Biochemist: A tyrosine stands out on a helix of our target, a DnaD domain-containing protein, where an antibody Fv is modelled against it.

The target sequence is: MTEDERKIITYVREVSTAQLVQELSDGKLLGTDLRAIGKLRLYRLPEEVKNVLLYCAKCKMSKHINYRDVYKIAARWNRLRVQTAEEAFELAKQEGCFQQQK

The starting Fv is: VH: QVQLVQSGAEVKKPGASVKVSCKAFGYNFEVNAMHWVRQAPGQGLEWVGWIIPLLDKTKYAQKFQGRVTMTRDTSISTAYMELSRLRSDDTAVYYCARLEEFSGKEPVAVWGQGTMVTVSS VL: DIQMTQSPSSVSASVGDRVTIACRASQDIYNNLNWYQQRPGKAPQLLIYAASNLQSGVPSRFSGSGSGTDFTLTINSLQPEDFATYYCQQYLNLPLTFGGGTKLEIK

The two are predicted to dock like this:
């Protein structure tokens, strides 16, 4: 695990989901973001796992998160019993997240 | 005990630059955004900008864009704000602060003691 | 940018009075609002977070209410140490913005 990867893991463990989305969205939270964060509670994932999911989604988007895609991934990770930021991070890497930032 | 300690007062001439430091104690400096807020004498509070130390990610209020730079040294848990091309209306007390975010946990909202920056000819 | 309008700009009151300060956001900020107290020559101190939650160590005579765009800080049974300036502040979006302040003065 690289130093940058350890920093991301630390970040997603320490912040709330709303804080993460706001901070990664250039300081803006939309009403759609808040509703989606609320709906994500229904997927029975630890907050750090939801944070990895949203971090990955924000890193792939230039403007807006596609929350339909987020919910599909959340459902899959729930079925897979993903419980830690590290597990989620490895799954996200396999899906192309965290590999390039531009 | 959470604490923010700022560098001392500065007197500057118009056109100069000032760099204010803010050292953090008692919490995880890297993952918590550091905000800078100023207050001109007898006036209200005005947000200058923020930095997320871990990510080295910044955003500045539009009126300061191009004149302010926010940095940090994570090894000493210190944030910096540098303001250039100073004008007399930049005279203010400059605060670093942790302003509350969205968590359900009780926030660690703390302000530095403030740094008076006086810009006069 | 989200504008925060605070009223009144000043209040004269006596010890024991009940004081209410209003804060209005230019758009829905849900419950993303802080209230601060600032004594002369001092940094602001957090009183209320998330619109209505009392910070540890703050006396129970302080309370916050509201959501959406309209928010209220109430001080019941005013004490001598409560004479200060009060600010609301939204944290939904950057730039973070503050109300213009309410100076509470002794009558």
């Amino acid at each position: 695990m690289t130093e940058d990867e350890r920093k991301i893991i630390t970040y997603v463990r320490e912040v709330s989901t709303a804080q993460l989305v706001q901070e990664l969205s250039d300081g803006k939270l939309l009403g759609t973001d808040l509703r989606a964060i609320g709906k994500l509670r229904l997927y029975r994932l630890p907050e750090e796992v939801k944070n990895v999911l949203l971090y990955c989604a924000k890193c792939k988007m230039s403007k807006h998160i596609n929350y339909r895609d987020v919910y599909k991934i959340a459902a899959r990770w729930n079925r897979l019993r993903v419980q830690t930021a590290e597990e989620a991070f490895e799954l996200a890497k396999q899906e192309g997240c965290f590999q390039q930032q531009k | 005990q959470v604490q923010l300690v700022q560098s001392g007062a500065e007197v500057k001439k118009p056109g100069a630059s000032v760099k204010v430091s803010c050292k953090a104690f008692g919490y995880n400096f890297e993952v918590n955004a550091m905000h800078w807020v100023r207050q001109a004498p007898g006036q209200g509070l005005e947000w200058v900008g923020w930095i997320i130390p871990l990510l080295d990610k910044t955003k500045y209020a539009q009126k300061f864009q191009g004149r302010v730079t926010m940095t940090r040294d994570t090894s000493i848990s210190t944030a910096y704000m540098e303001l250039s091309r100073l004008r007399s209306d930049d005279t203010a007390v400059y605060y670093c602060a942790r302003l509350e975010e969205f968590s359900g946990k009780e926030p660690v909202a703390v302000w530095g003691q403030g740094t008076m920056v006086t810009v006069s000819s | 940018d989200i504008q925060m309008t605070q009223s009144p700009s000043s209040v004269s009151a006596s010890v024991g009075d009940r004081v209410t300060i209003a804060c209005r956001a230019s758009q829905d900020i849900y419950n993303n609002l802080n209230w601060y107290q600032q004594r002369p020559g001092k940094a602001p101190q957090l009183l209320i977070y998330a619109a209505s939650n009392l910070q540890s160590g703050v006396p129970s005579r302080f309370s916050g209410s509201g959501s959406g765009t309209d928010f209220t800080l109430t001080i019941n049974s005013l004490q001598p140490e409560d004479f200060a300036t009060y600010y609301c502040q939204q944290y939904l979006n950057l730039p973070l913005t503050f109300g213009g302040g309410t100076k509470l003065e002794i009558k």

With HC for the heavy chain and LC for the light, each numbered sequentially, how does the antibody sit?

Structural biologist: That tyrosine, target Y11, meets CDR-H2. CDR-H1 lies along the same helix, CDR-H3 covers target Q19 and Q22, and CDR-L3 follows the target loop from G27 to L29. All structures and binding outcomes here are computational estimates, and none has been measured.

Biochemist: What happens in the first trial, HC L55T?

Structural biologist: It is predicted to impair binding severely. The CDR-H2 leucine rests against target Y11, whereas the threonine variant cannot be placed reliably. A small, polar side chain probably covers the aromatic ring too poorly.

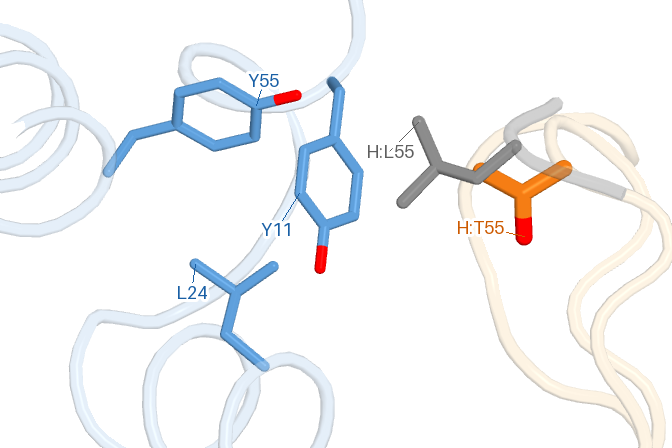
HC L55T near target Y11, L24 and Y55, with the old side chain gray, the new one orange and target residues blue. Throughout, dashed lines are the polar contacts of just the one model drawn; the text counts only contacts that most of the models share.

Biochemist: And next door, HC L54V?

Structural biologist: Predicted binding improves, making this the incumbent, the best design so far and the base for further substitutions. Valine touches target K7 and Y11, as leucine does. HC E30 gains a salt bridge to target K7 and HC N28 meets target E14, although LC Y91 loses a backbone hydrogen bond to target Q22. The shorter side chain may let CDR-H1 settle closer.

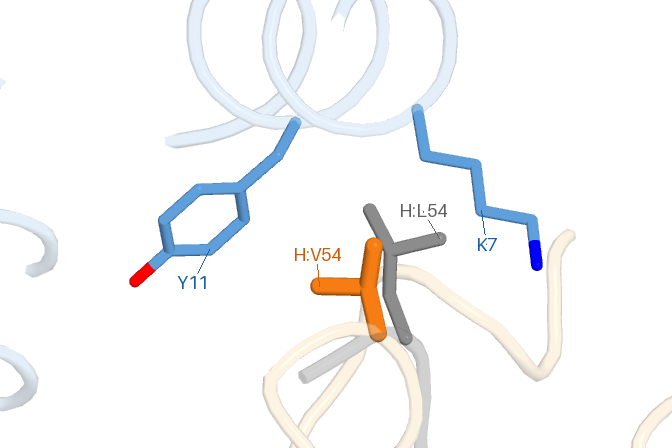
HC L54V with target K7 and Y11.

Biochemist: What about HC E30Y, in CDR-H1?

Structural biologist: Predicted binding is about the same, so glutamate stays. Tyrosine trades the salt bridge with target K7 for contact with target T10, while hydrogen bonds from HC N28 to target E14 and HC K57 to target L24 disappear. The new packing may offset those losses.

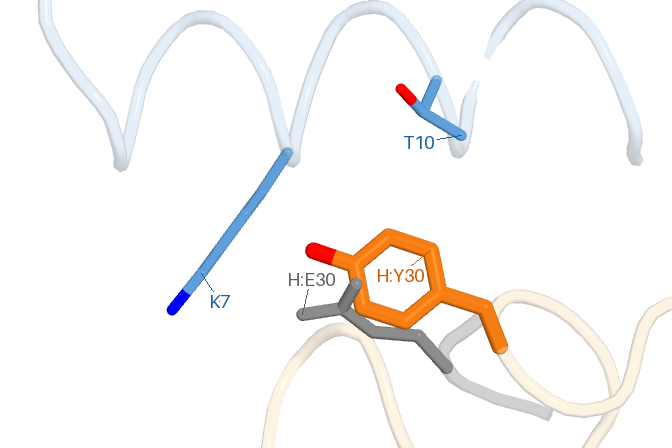
HC E30Y with target K7 and T10.

Biochemist: How does LC N93R fare?

Structural biologist: It is predicted to impair binding greatly. This CDR-L3 asparagine lies against target K28 and hydrogen-bonds to the backbone of target L29. Arginine yields no dependable model of the complex, perhaps because it is too long to reproduce that close bond.

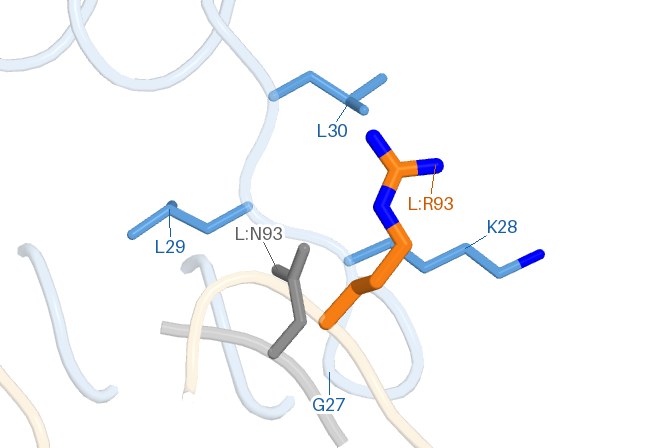
LC N93R beside target G27, K28, L29 and L30.

Biochemist: And HC N28K?

Structural biologist: A large loss of binding is predicted. Asparagine in this CDR-H1 position hydrogen-bonds to target E14, and with lysine the antibody's placement becomes uncertain. A positive charge near glutamate looks attractive, but the reach and geometry of the short amide seem to matter more.

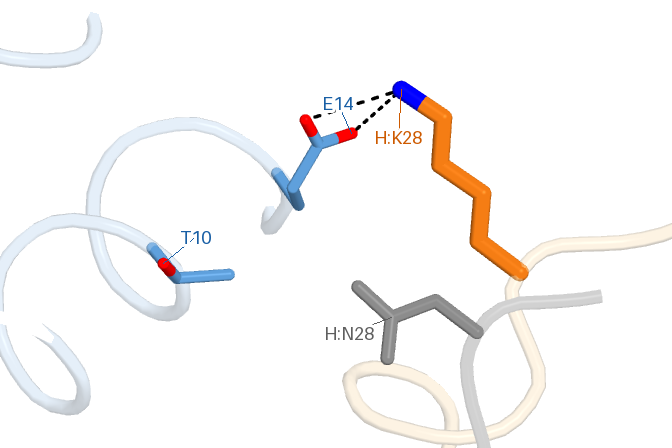
HC N28K with target T10 and E14.

Biochemist: What does HC N32L do in the same loop?

Structural biologist: It is predicted to improve binding and joins HC V54 in the incumbent. The asparagine has no consistent partner, while leucine reaches target E14, plausibly against the nonpolar stem of that glutamate. Packing by HC N28 and V31 shifts from target E14 to T10 and K7, respectively. HC V54 adds target I8, and HC F102 leaves target A18.

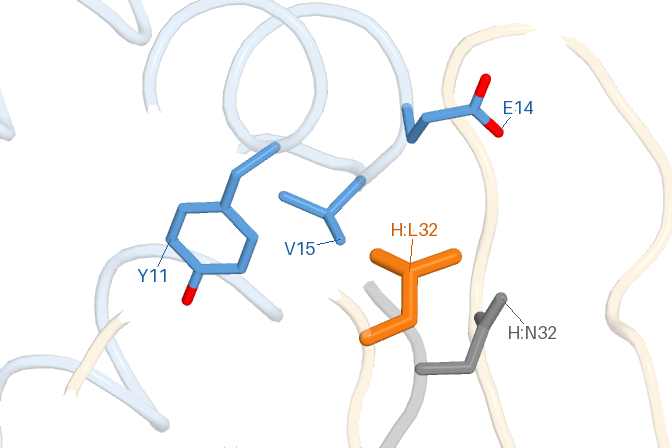
HC N32L with target Y11, E14 and V15.

Biochemist: What comes of LC L92E?

Structural biologist: Modelled binding falls sharply. This CDR-L3 leucine touches target L29, and its backbone hydrogen-bonds to target Q22. No trustworthy arrangement emerges with glutamate, probably because a charge is costly to bury against a leucine.

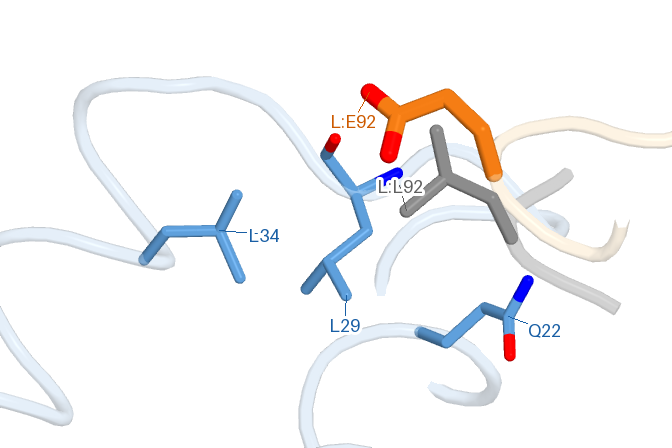
LC L92E with target Q22, L29 and L34.

Biochemist: And LC N93K?

Structural biologist: It is predicted to impair binding. Lysine only grazes target Q22, G27 and L29, giving up asparagine's contact with target K28 and its bond to the L29 backbone. Like arginine, it seems a poor replacement for a compact amide.

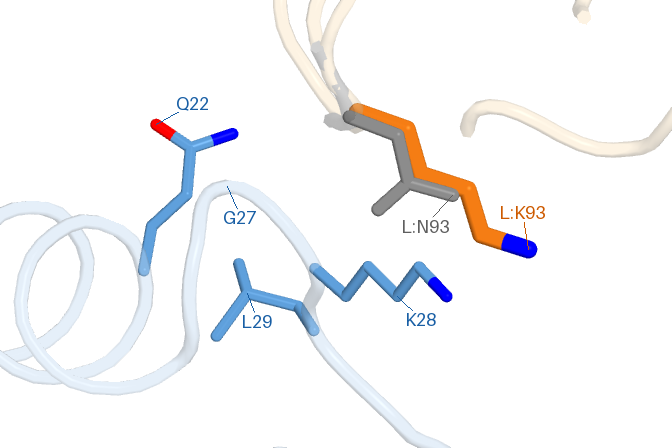
LC N93K with target Q22, G27, K28 and L29.

Biochemist: How does HC L55W compare with the incumbent?

Structural biologist: Predicted binding holds level, so leucine remains. In the incumbent it contacts target Y11, E23 and L24, while tryptophan keeps Y11 and turns toward target K7 and I8. Among other shifts, HC F102 gains a backbone bond to target S16 and HC W50 leaves target G27. Alongside the threonine trial, this suggests a need for hydrophobic bulk, with some freedom of shape.

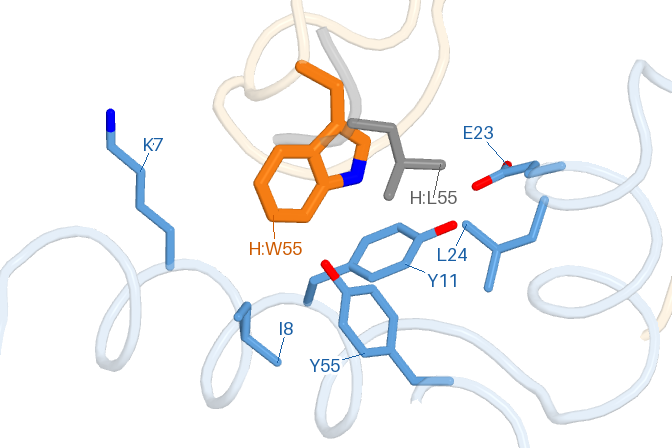
HC L55W among target K7, I8, Y11, E23 and L24.

Biochemist: What about HC I52N, also in CDR-H2?

Structural biologist: Little change in binding is predicted, and isoleucine is kept. Asparagine replaces packing against target E23 with a hydrogen bond to it. Meanwhile HC W50 loses target G27, and HC K59 loses its bond to the target D26 backbone. Either kind of contact with E23 appears acceptable.

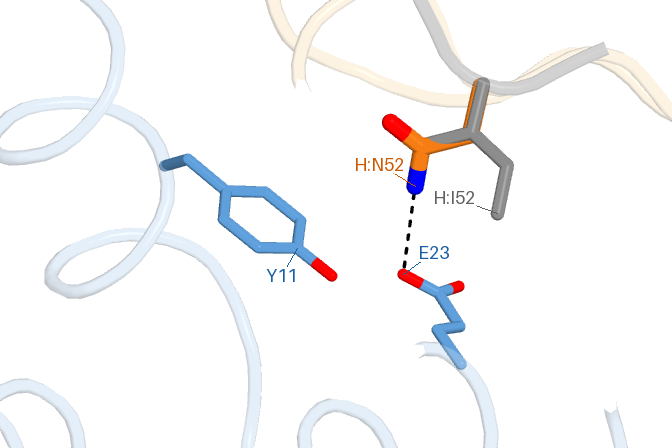
HC I52N with target Y11 and E23.

Biochemist: And LC L94M, in CDR-L3?

Structural biologist: This substitution is predicted to improve binding and enters the incumbent. Both residues lie against target G27 and form a backbone-to-backbone hydrogen bond with it, so the local contacts don't explain the gain.

Elsewhere, HC F102 gains target A18 and a backbone bond to target S16, HC K59 settles against target D26, and HC E100 no longer crowds the like charge of target E23. These shifts may outweigh the hydrogen bonds lost from HC E101 to target S16 and HC S103 to target E47.

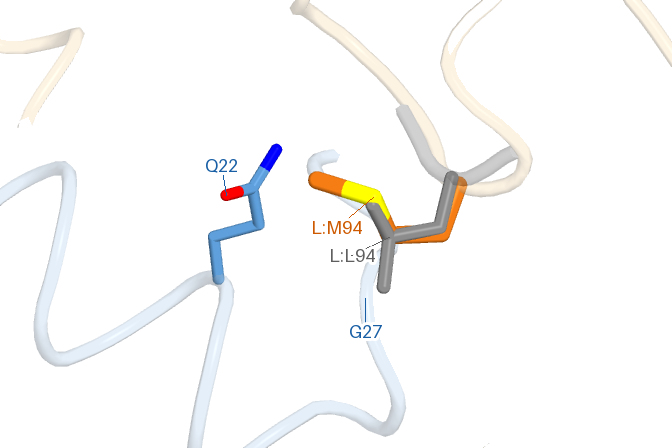
LC L94M with target Q22 and G27.

Biochemist: What does HC E101L do in CDR-H3?

Structural biologist: It leaves predicted binding essentially unchanged and is not carried forward. Glutamate's backbone hydrogen-bonds to target Q19, which leucine merely brushes, and the bond from HC F102 to target S16 also goes. The contacts don't show why those losses cost so little.

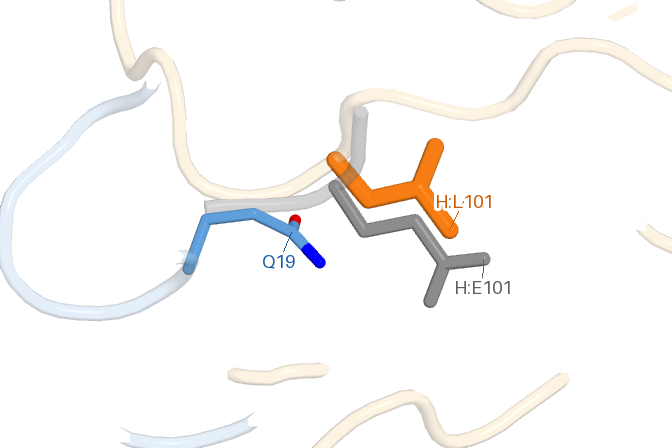
HC E101L with target Q19.

Biochemist: And HC K57R?

Structural biologist: The prediction is for similar binding, so lysine stays. From CDR-H2 it hydrogen-bonds to the backbone of target L24. Arginine also reaches the backbone of target E23, but HC E30 loses packing against target K7. Either long, positive donor seems to serve.

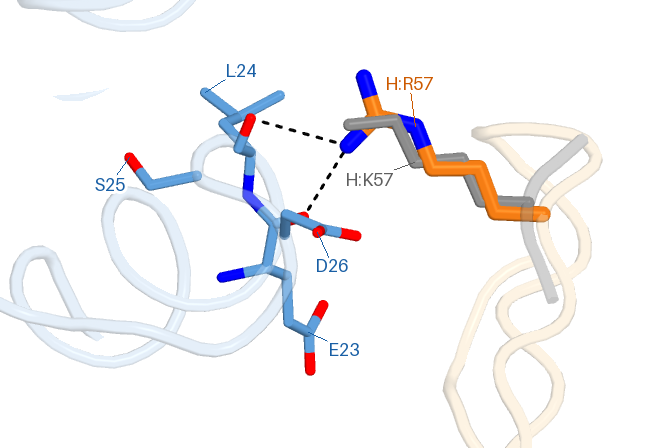
HC K57R beside target E23, L24, S25 and D26.

Biochemist: What happens with HC V54L, restoring the starting residue?

Structural biologist: It is predicted to impair binding, so valine is retained. Both touch target K7, I8 and Y11. With leucine, however, HC L55 loses target Y11, and the bonds from HC K57 to target L24 and HC F102 to target S16 vanish. The extra bulk apparently keeps its own partners while displacing its neighbours.

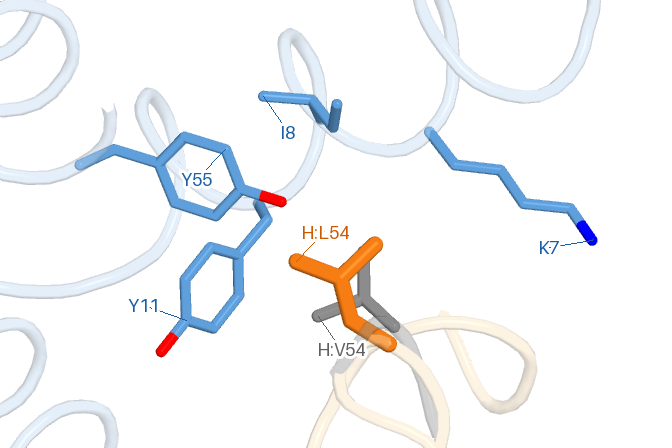
HC V54L with target K7, I8, Y11 and Y55.

Biochemist: How about LC N93G?

Structural biologist: Binding is expected to weaken. Glycine makes only faint contact with target Q22 and G27, losing the packing against target K28 and the bond to the L29 backbone. Excess length or charge therefore seems unlikely to be the whole problem at this position.

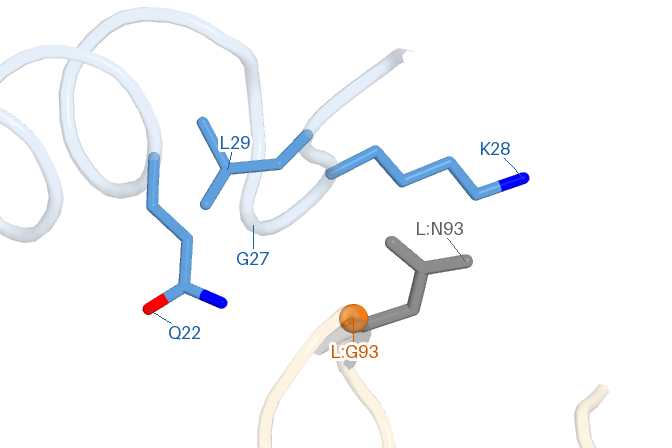
LC N93G with target Q22, G27, K28 and L29.

Biochemist: And LC N93L?

Structural biologist: It is predicted to impair binding heavily. Leucine is close to asparagine in size and still meets target K28 and L29, but its side chain cannot hydrogen-bond. CDR-H3 also shifts, with HC F102 losing contacts at target S16, A18 and Q19 and gaining E14. Across these variants, the likeliest requirement is asparagine's bond to the target backbone.

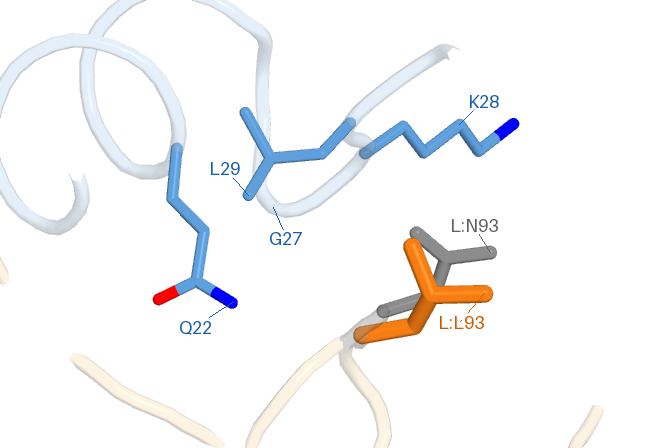
LC N93L with target Q22, G27, K28 and L29.

Biochemist: Which design comes out best overall?

Structural biologist: The one carrying HC L54V, HC N32L and LC L94M. It is predicted to bind far better than the start, and its interface is modelled with confidence.

Its sequence is: VH: QVQLVQSGAEVKKPGASVKVSCKAFGYNFEVLAMHWVRQAPGQGLEWVGWIIPVLDKTKYAQKFQGRVTMTRDTSISTAYMELSRLRSDDTAVYYCARLEEFSGKEPVAVWGQGTMVTVSS VL: DIQMTQSPSSVSASVGDRVTIACRASQDIYNNLNWYQQRPGKAPQLLIYAASNLQSGVPSRFSGSGSGTDFTLTINSLQPEDFATYYCQQYLNMPLTFGGGTKLEIK

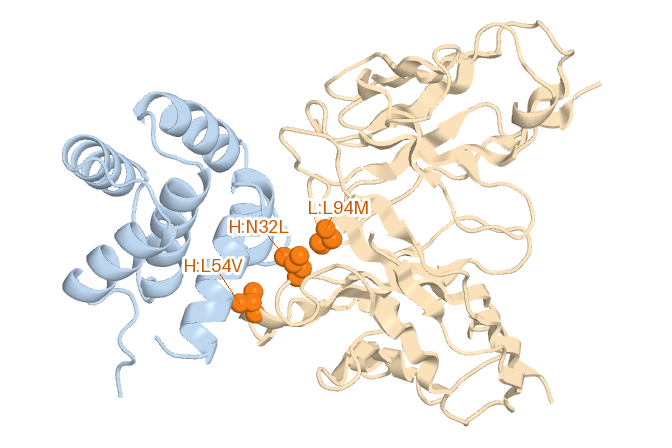
The whole final complex, with the target pale blue, the binder pale orange and side chains that differ from the start as orange spheres.

Biochemist: So what does this target want from a binder?

Structural biologist: The predictions favor well-sized hydrophobic residues along the helix bearing target Y11: compact valine at HC 54, leucine or similar hydrophobic bulk at HC 55, and leucine at HC 32. Around target Q22 and the G27 to L29 loop, they favor leucine at LC 92 and methionine at LC 94. They also favor short amides for hydrogen bonding, with LC N93 at the target L29 backbone and HC N28 at target E14.

HC F102 supplies broad aromatic contact and HC K59 a salt bridge to target D26, though neither is varied here. HC 30, 52, 57 and 101 each tolerate the one alternative tried. The predictions argue against replacing LC N93, placing lysine at HC 28 or glutamate at LC 92, shrinking HC 55 to threonine, or enlarging HC 54 to leucine.